User: The target is the phosphonate C-P lyase system protein PhnH from Helicobacter.

Target sequence: MSKDLTYLNRHNFRAICNALAMPGTSHKIQKAFDSYTLAIASTLLYSEVSFINLTDSDFYLLNNICNAKLENIENADYIFTHNIDSNMISSIKKGSFKDPEFSASIIYCYGLNTPLFEYRLKGAGIDGESMQKYPLDNEIIKEILKHNANFPMGFELYCLNTQNGEILALSRTTKLEAV

Starting binder sequence: MEYLKKQLEILQKKHREGRMGYADMLNAAILLLYAKKYYSMNPTEEARELVEQVEELLREVLGEDFEEAVGEAR

The predicted pose of the binder on its target:
């Protein structure tokens, strides 16, 4: 059975929401445009949001449909990237009363060669011990947690496996400890 | 508290004006997580009302998807 883009976006939205609601759980999205990266972009991007694409995927045709605004990294709502470093974490918006927009979200699109690291999870919605592997080393995780330390300001991170479509979320309300 | 209320007002306006996309619905789900954390730290009537208002918005925009999108494991 073929699914149109509207149905696919609803399915993928549910997966993203479940990843947020159940910290440390992996949820699978479906491809659009023969790509998991473009599929999540198709769900999130529309004319009221902005983005920057730092991935090797071509957003041109997708954005003719979505009409999202291209922005620099400091002002973008969504940052699509293959790489996260401390400069990126420092540069993205984390909330402001002067600008009534929401903080940034990083869509971290990783692949086969990205090592996985195990963490113990703590925070909202986590009872007892919960363990999960994330595709970011402890130094980057510490940097993310540092910039999320001033609740309610901060940002959300979504780790998308470009090989199988699995998505993990790290909201600003969740802490990770290296094991 | 004022930061979270301002985010709710933005989303409520988008909803009233028929301008909500999936990104905004996701922001509403995220806002619920924040409101619940805030209430757990500051269990006031005002904080409880904020949680309820965000839940009301989510029910209006998500409909049947509400429990799946914002549900906790049972």
């Amino acid at each position: 059975m073929s699914k149109d883009l509207t149905y696919l976006n609803r399915h993928n939205f549910r997966a993203i929401c479940n990843a947020l609601a159940m910290p440390g759980t992996s949820h699978k999205i479906q491809k659009a445009f023969d790509s998991y990266t473009l599929a999540i972009a198709s769900t999130l991007l529309y004319s009221e949001v902005s983005f920057i694409n730092l991935t090797d995927s071509d957003f041109y045709l997708l954005n003719n449909i979505c009409n999202a605004k291209l922005e620099n990294i400091e002002n973008a709502d969504y940052i699509f990237t293959h790489n996260i470093d401390s400069n990126m974490i420092s540069s993205i918006k984390k909330g402001s009363f002067k600008d009534p927009e929401f903080s940034a979200s990083i869509i971290y699109c990783y692949g086969l060669n990205t090592p996985l690291f195990e963490y113990r999870l703590k925070g909202a919605g986590i009872d007892g011990e919960s363990m999960q592997k994330y595709p970011l080393d402890n130094e980057i995780i510490k940097e993310i947690l540092k910039h999320n330390a001033n609740f309610p300001m901060g940002f959300e991170l979504y780790c998308l496996n470009t090989q199988n479509g699995e998505i993990l979320a790290l909201s600003r309300t969740t802490k990770l400890e290296a094991v | 508290m004022e930061y979270l209320k301002k985010q709710l007002e933005i989303l409520q306006k988008k909803h009233r004006e028929g301008r909500m996309g999936y990104a905004d619905m996701l922001n509403a789900a995220i806002l619920l997580l924040y409101a619940k954390k805030y209430y757990s730290m500051n269990p006031t009537e005002e904080a409880r009302e904020l949680v309820e208002q965000v839940e009301e918005l989510l029910r209006e925009v998500l409909g049947e998807d509400f429990e799946e999108a914002v549900g906790e494991a049972r």

Expert: Every structure described here, and every gain, loss or tie in binding, is computed rather than measured.

User: Is the binder's G21→Q mutant predicted to hold the target less or more avidly than the starting design?

Expert: More avidly, by prediction. In the loop before binder helix 2, G21 only grazes target Y46, whereas glutamine packs against it. Binder A23 also settles against target L44 and Y46, and binder Y34 against target E156, although binder R19 loses a backbone hydrogen bond to Y46. Fuller coverage of that tyrosine plausibly explains the gain. This mutant becomes the template, the design on which mutations are made.

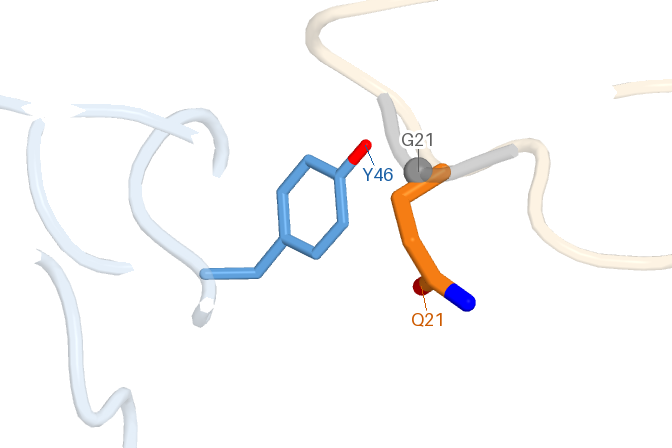
G21→Q beside target Y46, with the old side chain gray, the new one orange and target residues blue. Throughout, dashed lines are the polar contacts of just the one model drawn; the discussion ignores those that don't recur across predictions.

User: Will the target be bound less tightly after Y3→R/Q12→K/Q21→A/K37→E?

Expert: No, about equally tightly in the prediction. In binder helix 1, Y3 lies against target G95, S96, F97 and P152. Arginine keeps G95 and trades the other packing for hydrogen bonds to the backbone of target S96 and E101. Binder A21 still meets target Y46, binder E37 still meets target F151 and T173, and position 12 makes no lasting contact either way. Individual effects could be cancelling out. The template stays.

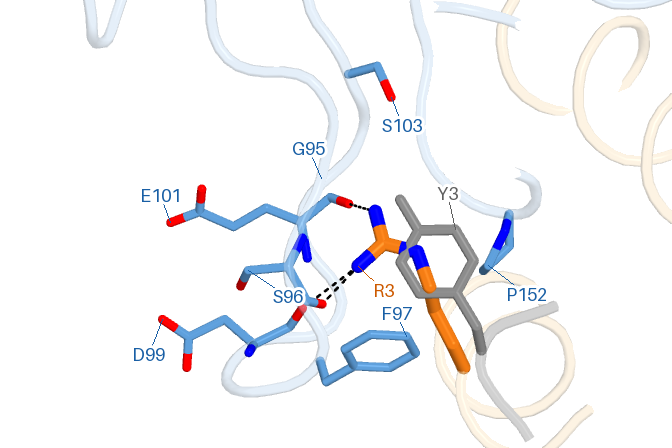
Y3→R with target G95, S96, F97, E101 and P152.

User: Tag the A69→I mutant as better, worse or a tie.

Expert: A predicted tie. In binder helix 4, alanine already touches target C17, and the larger isoleucine reaches target R14 too. That extra contact brings no evident benefit, so the template keeps alanine.

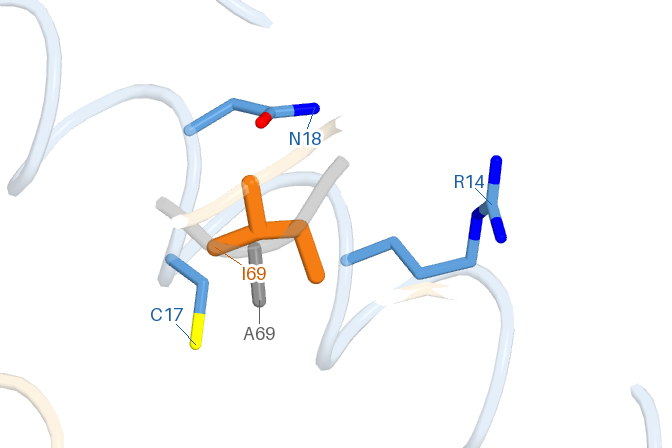
A69→I with target R14, C17 and N18.

User: Does K37→R improve binding, or is it a liability?

Expert: Neither; it is predicted to be neutral. In binder helix 2, both long, positive side chains rest on target F151 and T173, though arginine sits near the like charge of target K175. Binder L4 gains packing with target P152, while binder Y34 loses packing with target E156. The template retains K37.

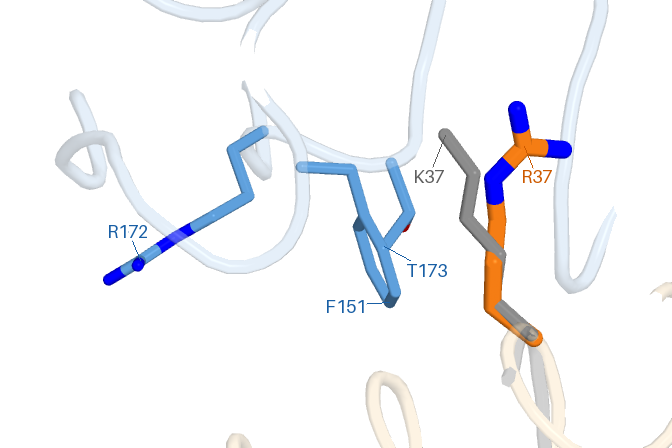
K37→R with target F151, R172 and T173.

User: Imagine a binder that differs from the template only by E68→Q. How would its affinity compare?

Expert: Its computed affinity is roughly unchanged. E68, in binder helix 4, lies against target R14 and forms a salt bridge with it. Uncharged glutamine offers a hydrogen bond instead, which appears to serve about as well. The mutation is not kept.

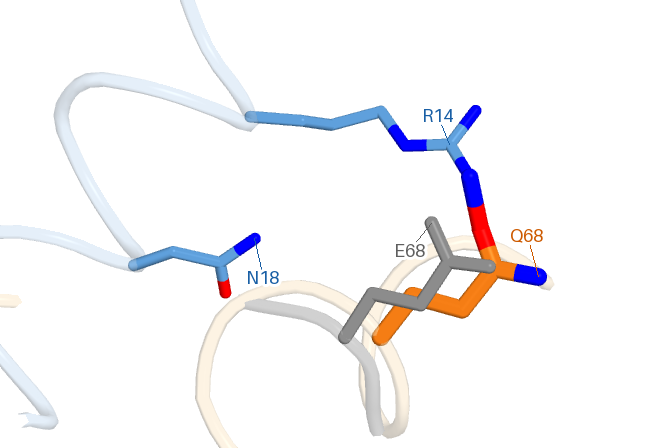
E68→Q with target R14 and N18.

User: Does Q21→L make this a weaker binder?

Expert: Yes, it is predicted to be far weaker. The binder's loop glutamine rests on target Y46, but the leucine mutant cannot be placed reliably on the target, so its contacts are unknown. A branched, nonpolar side chain may fit poorly at this spot near the charged target E48. Q21 stays.

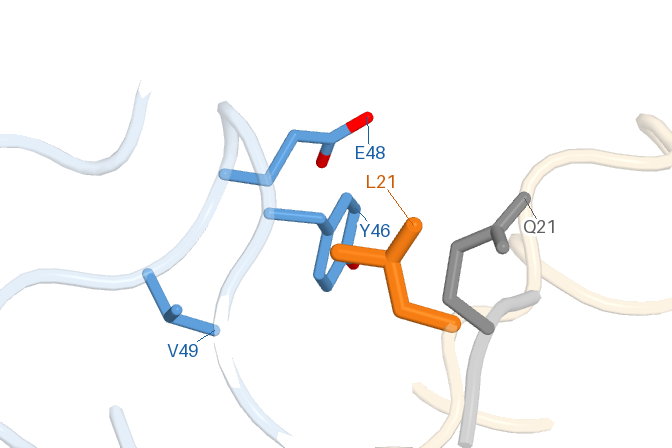
Q21→L laid onto the template's pose, with target Y46, E48 and V49.

User: Does I10→F/L11→F/A23→E/E64→W bind less or more avidly than the template?

Expert: Much less avidly, the prediction says, with no dependable binding arrangement. In the template, binder I10 and L11 meet target F102, binder A23 nestles among target L44, Y46 and Y78, and binder E64 only brushes target R10. Larger rings might crowd F102, or glutamate might bury a charge where a methyl group fits, but no single mutation can be blamed. All are dropped.

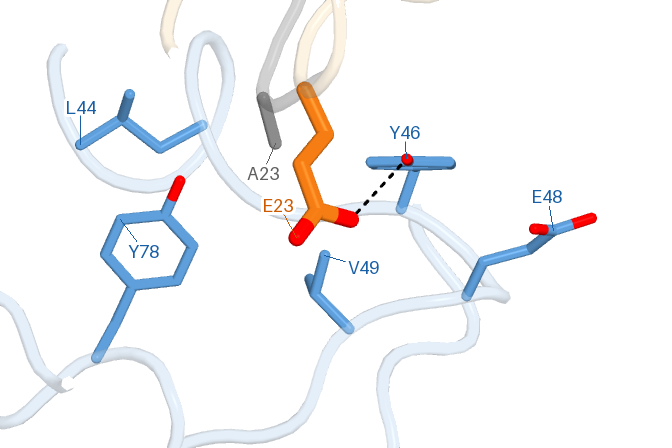
A23→E with target L44, Y46, E48, V49 and Y78.

User: Will D24→I loosen the hold on the target?

Expert: Yes, the predicted hold is far looser. D24, in binder helix 2, touches target Y46 and hydrogen-bonds to it, while the mutant has no trustworthy bound structure. Isoleucine's bulky, branched shape may be hard to accommodate here, so this need not mean the hydrogen bond is essential. The template is unchanged.

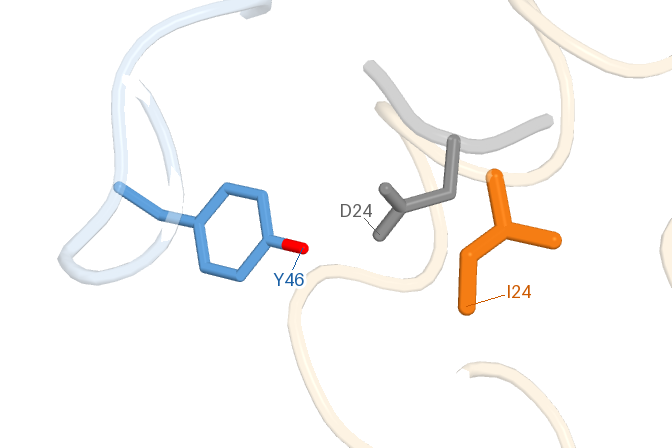
D24→I laid onto the template's pose, with target Y46.

User: Better, worse or tie: which describes N27→Y?

Expert: Worse, by a large predicted margin. The compact N27 of binder helix 2 sits against target F102, as do binder I10 and L11. With tyrosine, no convincing complex emerges, perhaps because there is no room for another ring in that cluster. N27 stays.

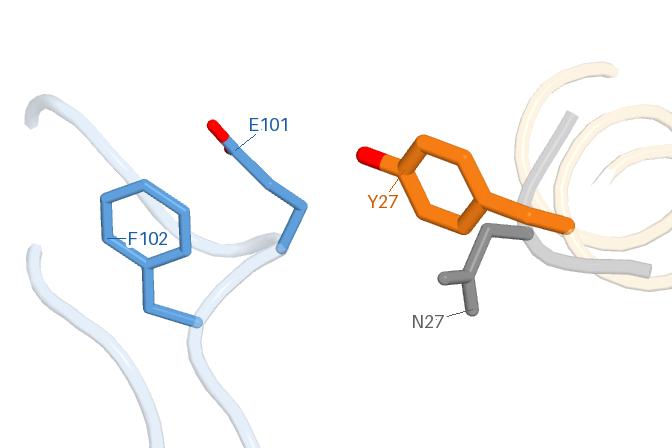
N27→Y with target E101 and F102.

User: Is A73→M an improvement or a liability?

Expert: It improves predicted binding. A73, in the loop at the binder's C-terminus, has no stable contact with the target. Methionine's long, flexible, nonpolar side chain reaches target A21, probably extending the hydrophobic interface. M73 joins the template.

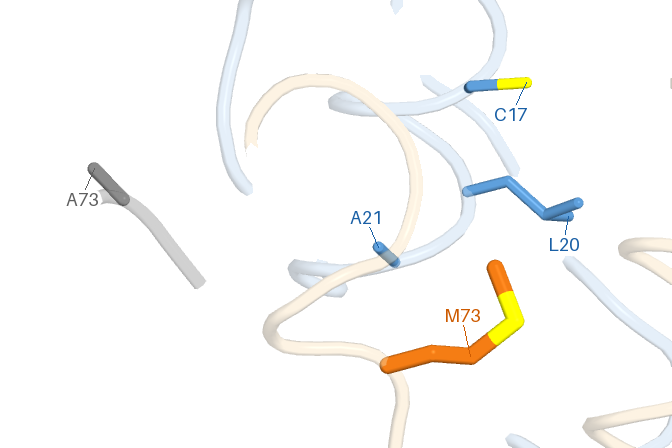
A73→M with target C17, L20 and A21, the old binder laid onto the new pose.

User: Suppose the template changes only by K14→Y. How does its affinity compare?

Expert: Comparable affinity is expected. K14, in binder helix 1, hydrogen-bonds to target Y46 and forms a salt bridge with target E48. Tyrosine keeps neither interaction, but binder R19 picks up a hydrogen bond to Y46, which may compensate. The template keeps K14.

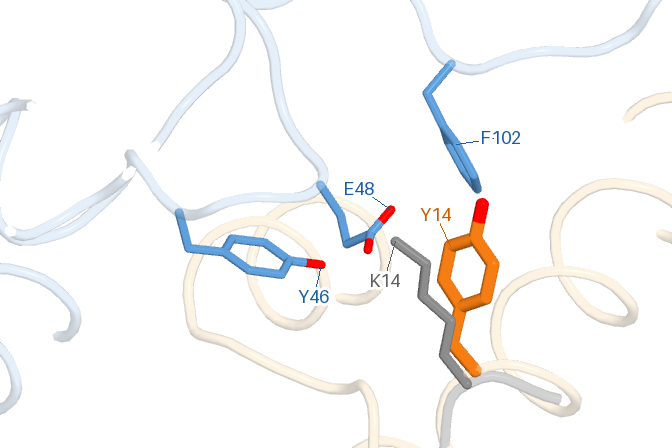
K14→Y with target Y46, E48 and F102.

User: Would D65→Y weaken the binder?

Expert: It is not weaker in the prediction, just equivalent. D65, in binder helix 4, forms salt bridges with target R10 and R14. Tyrosine instead lies along target R14, C17 and N18, hydrogen-bonding to N18 and the R14 backbone. Meanwhile, binder E68 loses its salt bridge to R14, and binder A69 its contact with C17. The exchange seems to balance, and D65 stays.

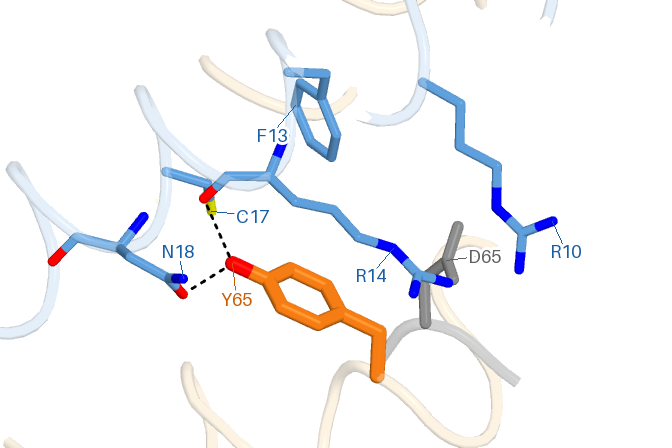
D65→Y with target R10, F13, R14, C17 and N18.

User: Does the Y34→G mutant bind less or more avidly than the template?

Expert: More avidly, as modelled. Y34, in binder helix 2, presses against target F151, E156, R172 and T173, with hydrogen bonds to E156 and R172. Glycine hardly reaches F151 and T173, so the local contacts do not explain the gain. Elsewhere, however, binder Y3, L4 and M41 gain contacts with target M153, P152 and F151, respectively. Removing the ring may let the binder settle against this target loop. G34 enters the template.

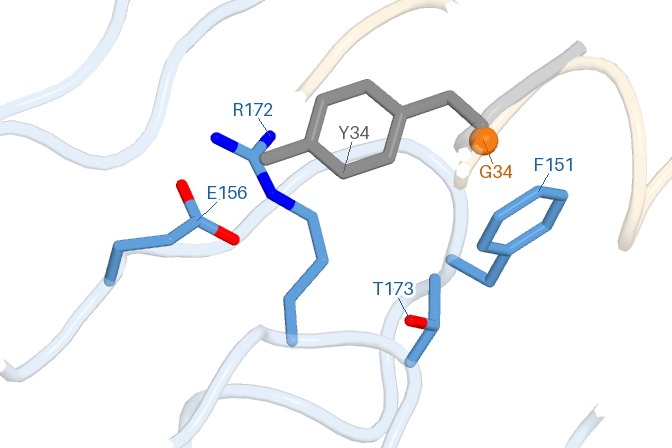
Y34→G with target F151, E156, R172 and T173.

User: Will the target be held less tightly after D24→A?

Expert: No, the predicted hold is about as tight. Alanine only skims target Y46, and the hydrogen bonds to it from binder D24 and K14 both disappear. Those bonds therefore look dispensable, suggesting that isoleucine's trouble here, on an earlier template, comes from its bulk or shape. The template keeps D24.

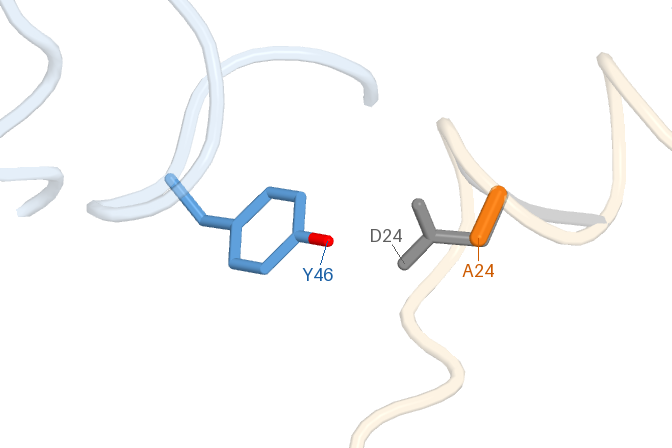
D24→A with target Y46.

User: How would you tag A29→V/F66→Y/A69→I/E72→N: better, worse or tie?

Expert: Better, according to the prediction. Before and after, binder position 29 grazes target C17 and L20, 66 has no persistent contact, 69 meets target C17, and 72 meets target M22. Elsewhere, binder Y3 gains target G95, binder E68 swaps a backbone hydrogen bond with target N18 for packing and another hydrogen bond, and binder R74 leaves target G125. These shifts do not clearly explain the gain. A69→I alone ties on an earlier template, so the credit belongs to the set, which is carried forward whole.

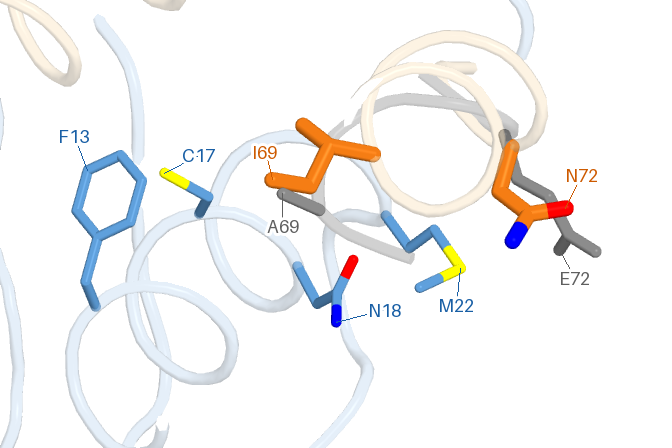
A69→I/E72→N with target F13, C17, N18 and M22.

User: Which design ranks best overall?

Expert: The one carrying G21→Q/A29→V/Y34→G/F66→Y/A69→I/E72→N/A73→M. It is predicted to bind far better than the start, with a confidently modelled interface.

Its sequence: MEYLKKQLEILQKKHREGRMQYADMLNAVILLLGAKKYYSMNPTEEARELVEQVEELLREVLGEDYEEIVGNMR

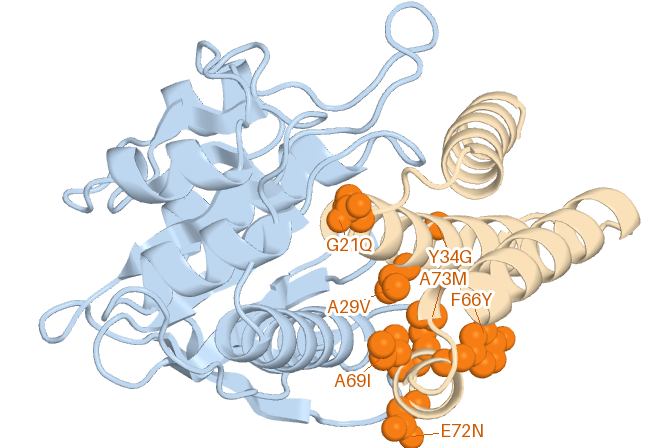
The whole final complex, with the target pale blue, the binder pale orange and side chains that differ from the start as orange spheres.

User: What does this target want from a binder?

Expert: The predictions favor a close-fitting, largely nonpolar interface. Binder Y22, M25, L26, I30, L33 and L62 cover the target helix bearing F13, I16 and L20, though no mutant probes those positions. Binder Q7, I10, L11 and a compact N27 gather around target F102. Near target Y46, the favored binder has glutamine at 21, alanine at 23, and aspartate or alanine at 24. Glycine is preferred to tyrosine at 34, with binder Y3, L4 and M41 covering the target's F151 to M153 loop, and methionine is preferred at 73, reaching target A21. Binder V29, Y66, I69 and N72 are favored as a group.

Binder K14, D65 and E68 complement charges on target E48, R10 and R14, but each can be replaced singly at little predicted cost. The changes to avoid are branched hydrophobic ones near target Y46, namely leucine at 21 and isoleucine at 24, along with tyrosine at 27 and the combination I10→F/L11→F/A23→E/E64→W.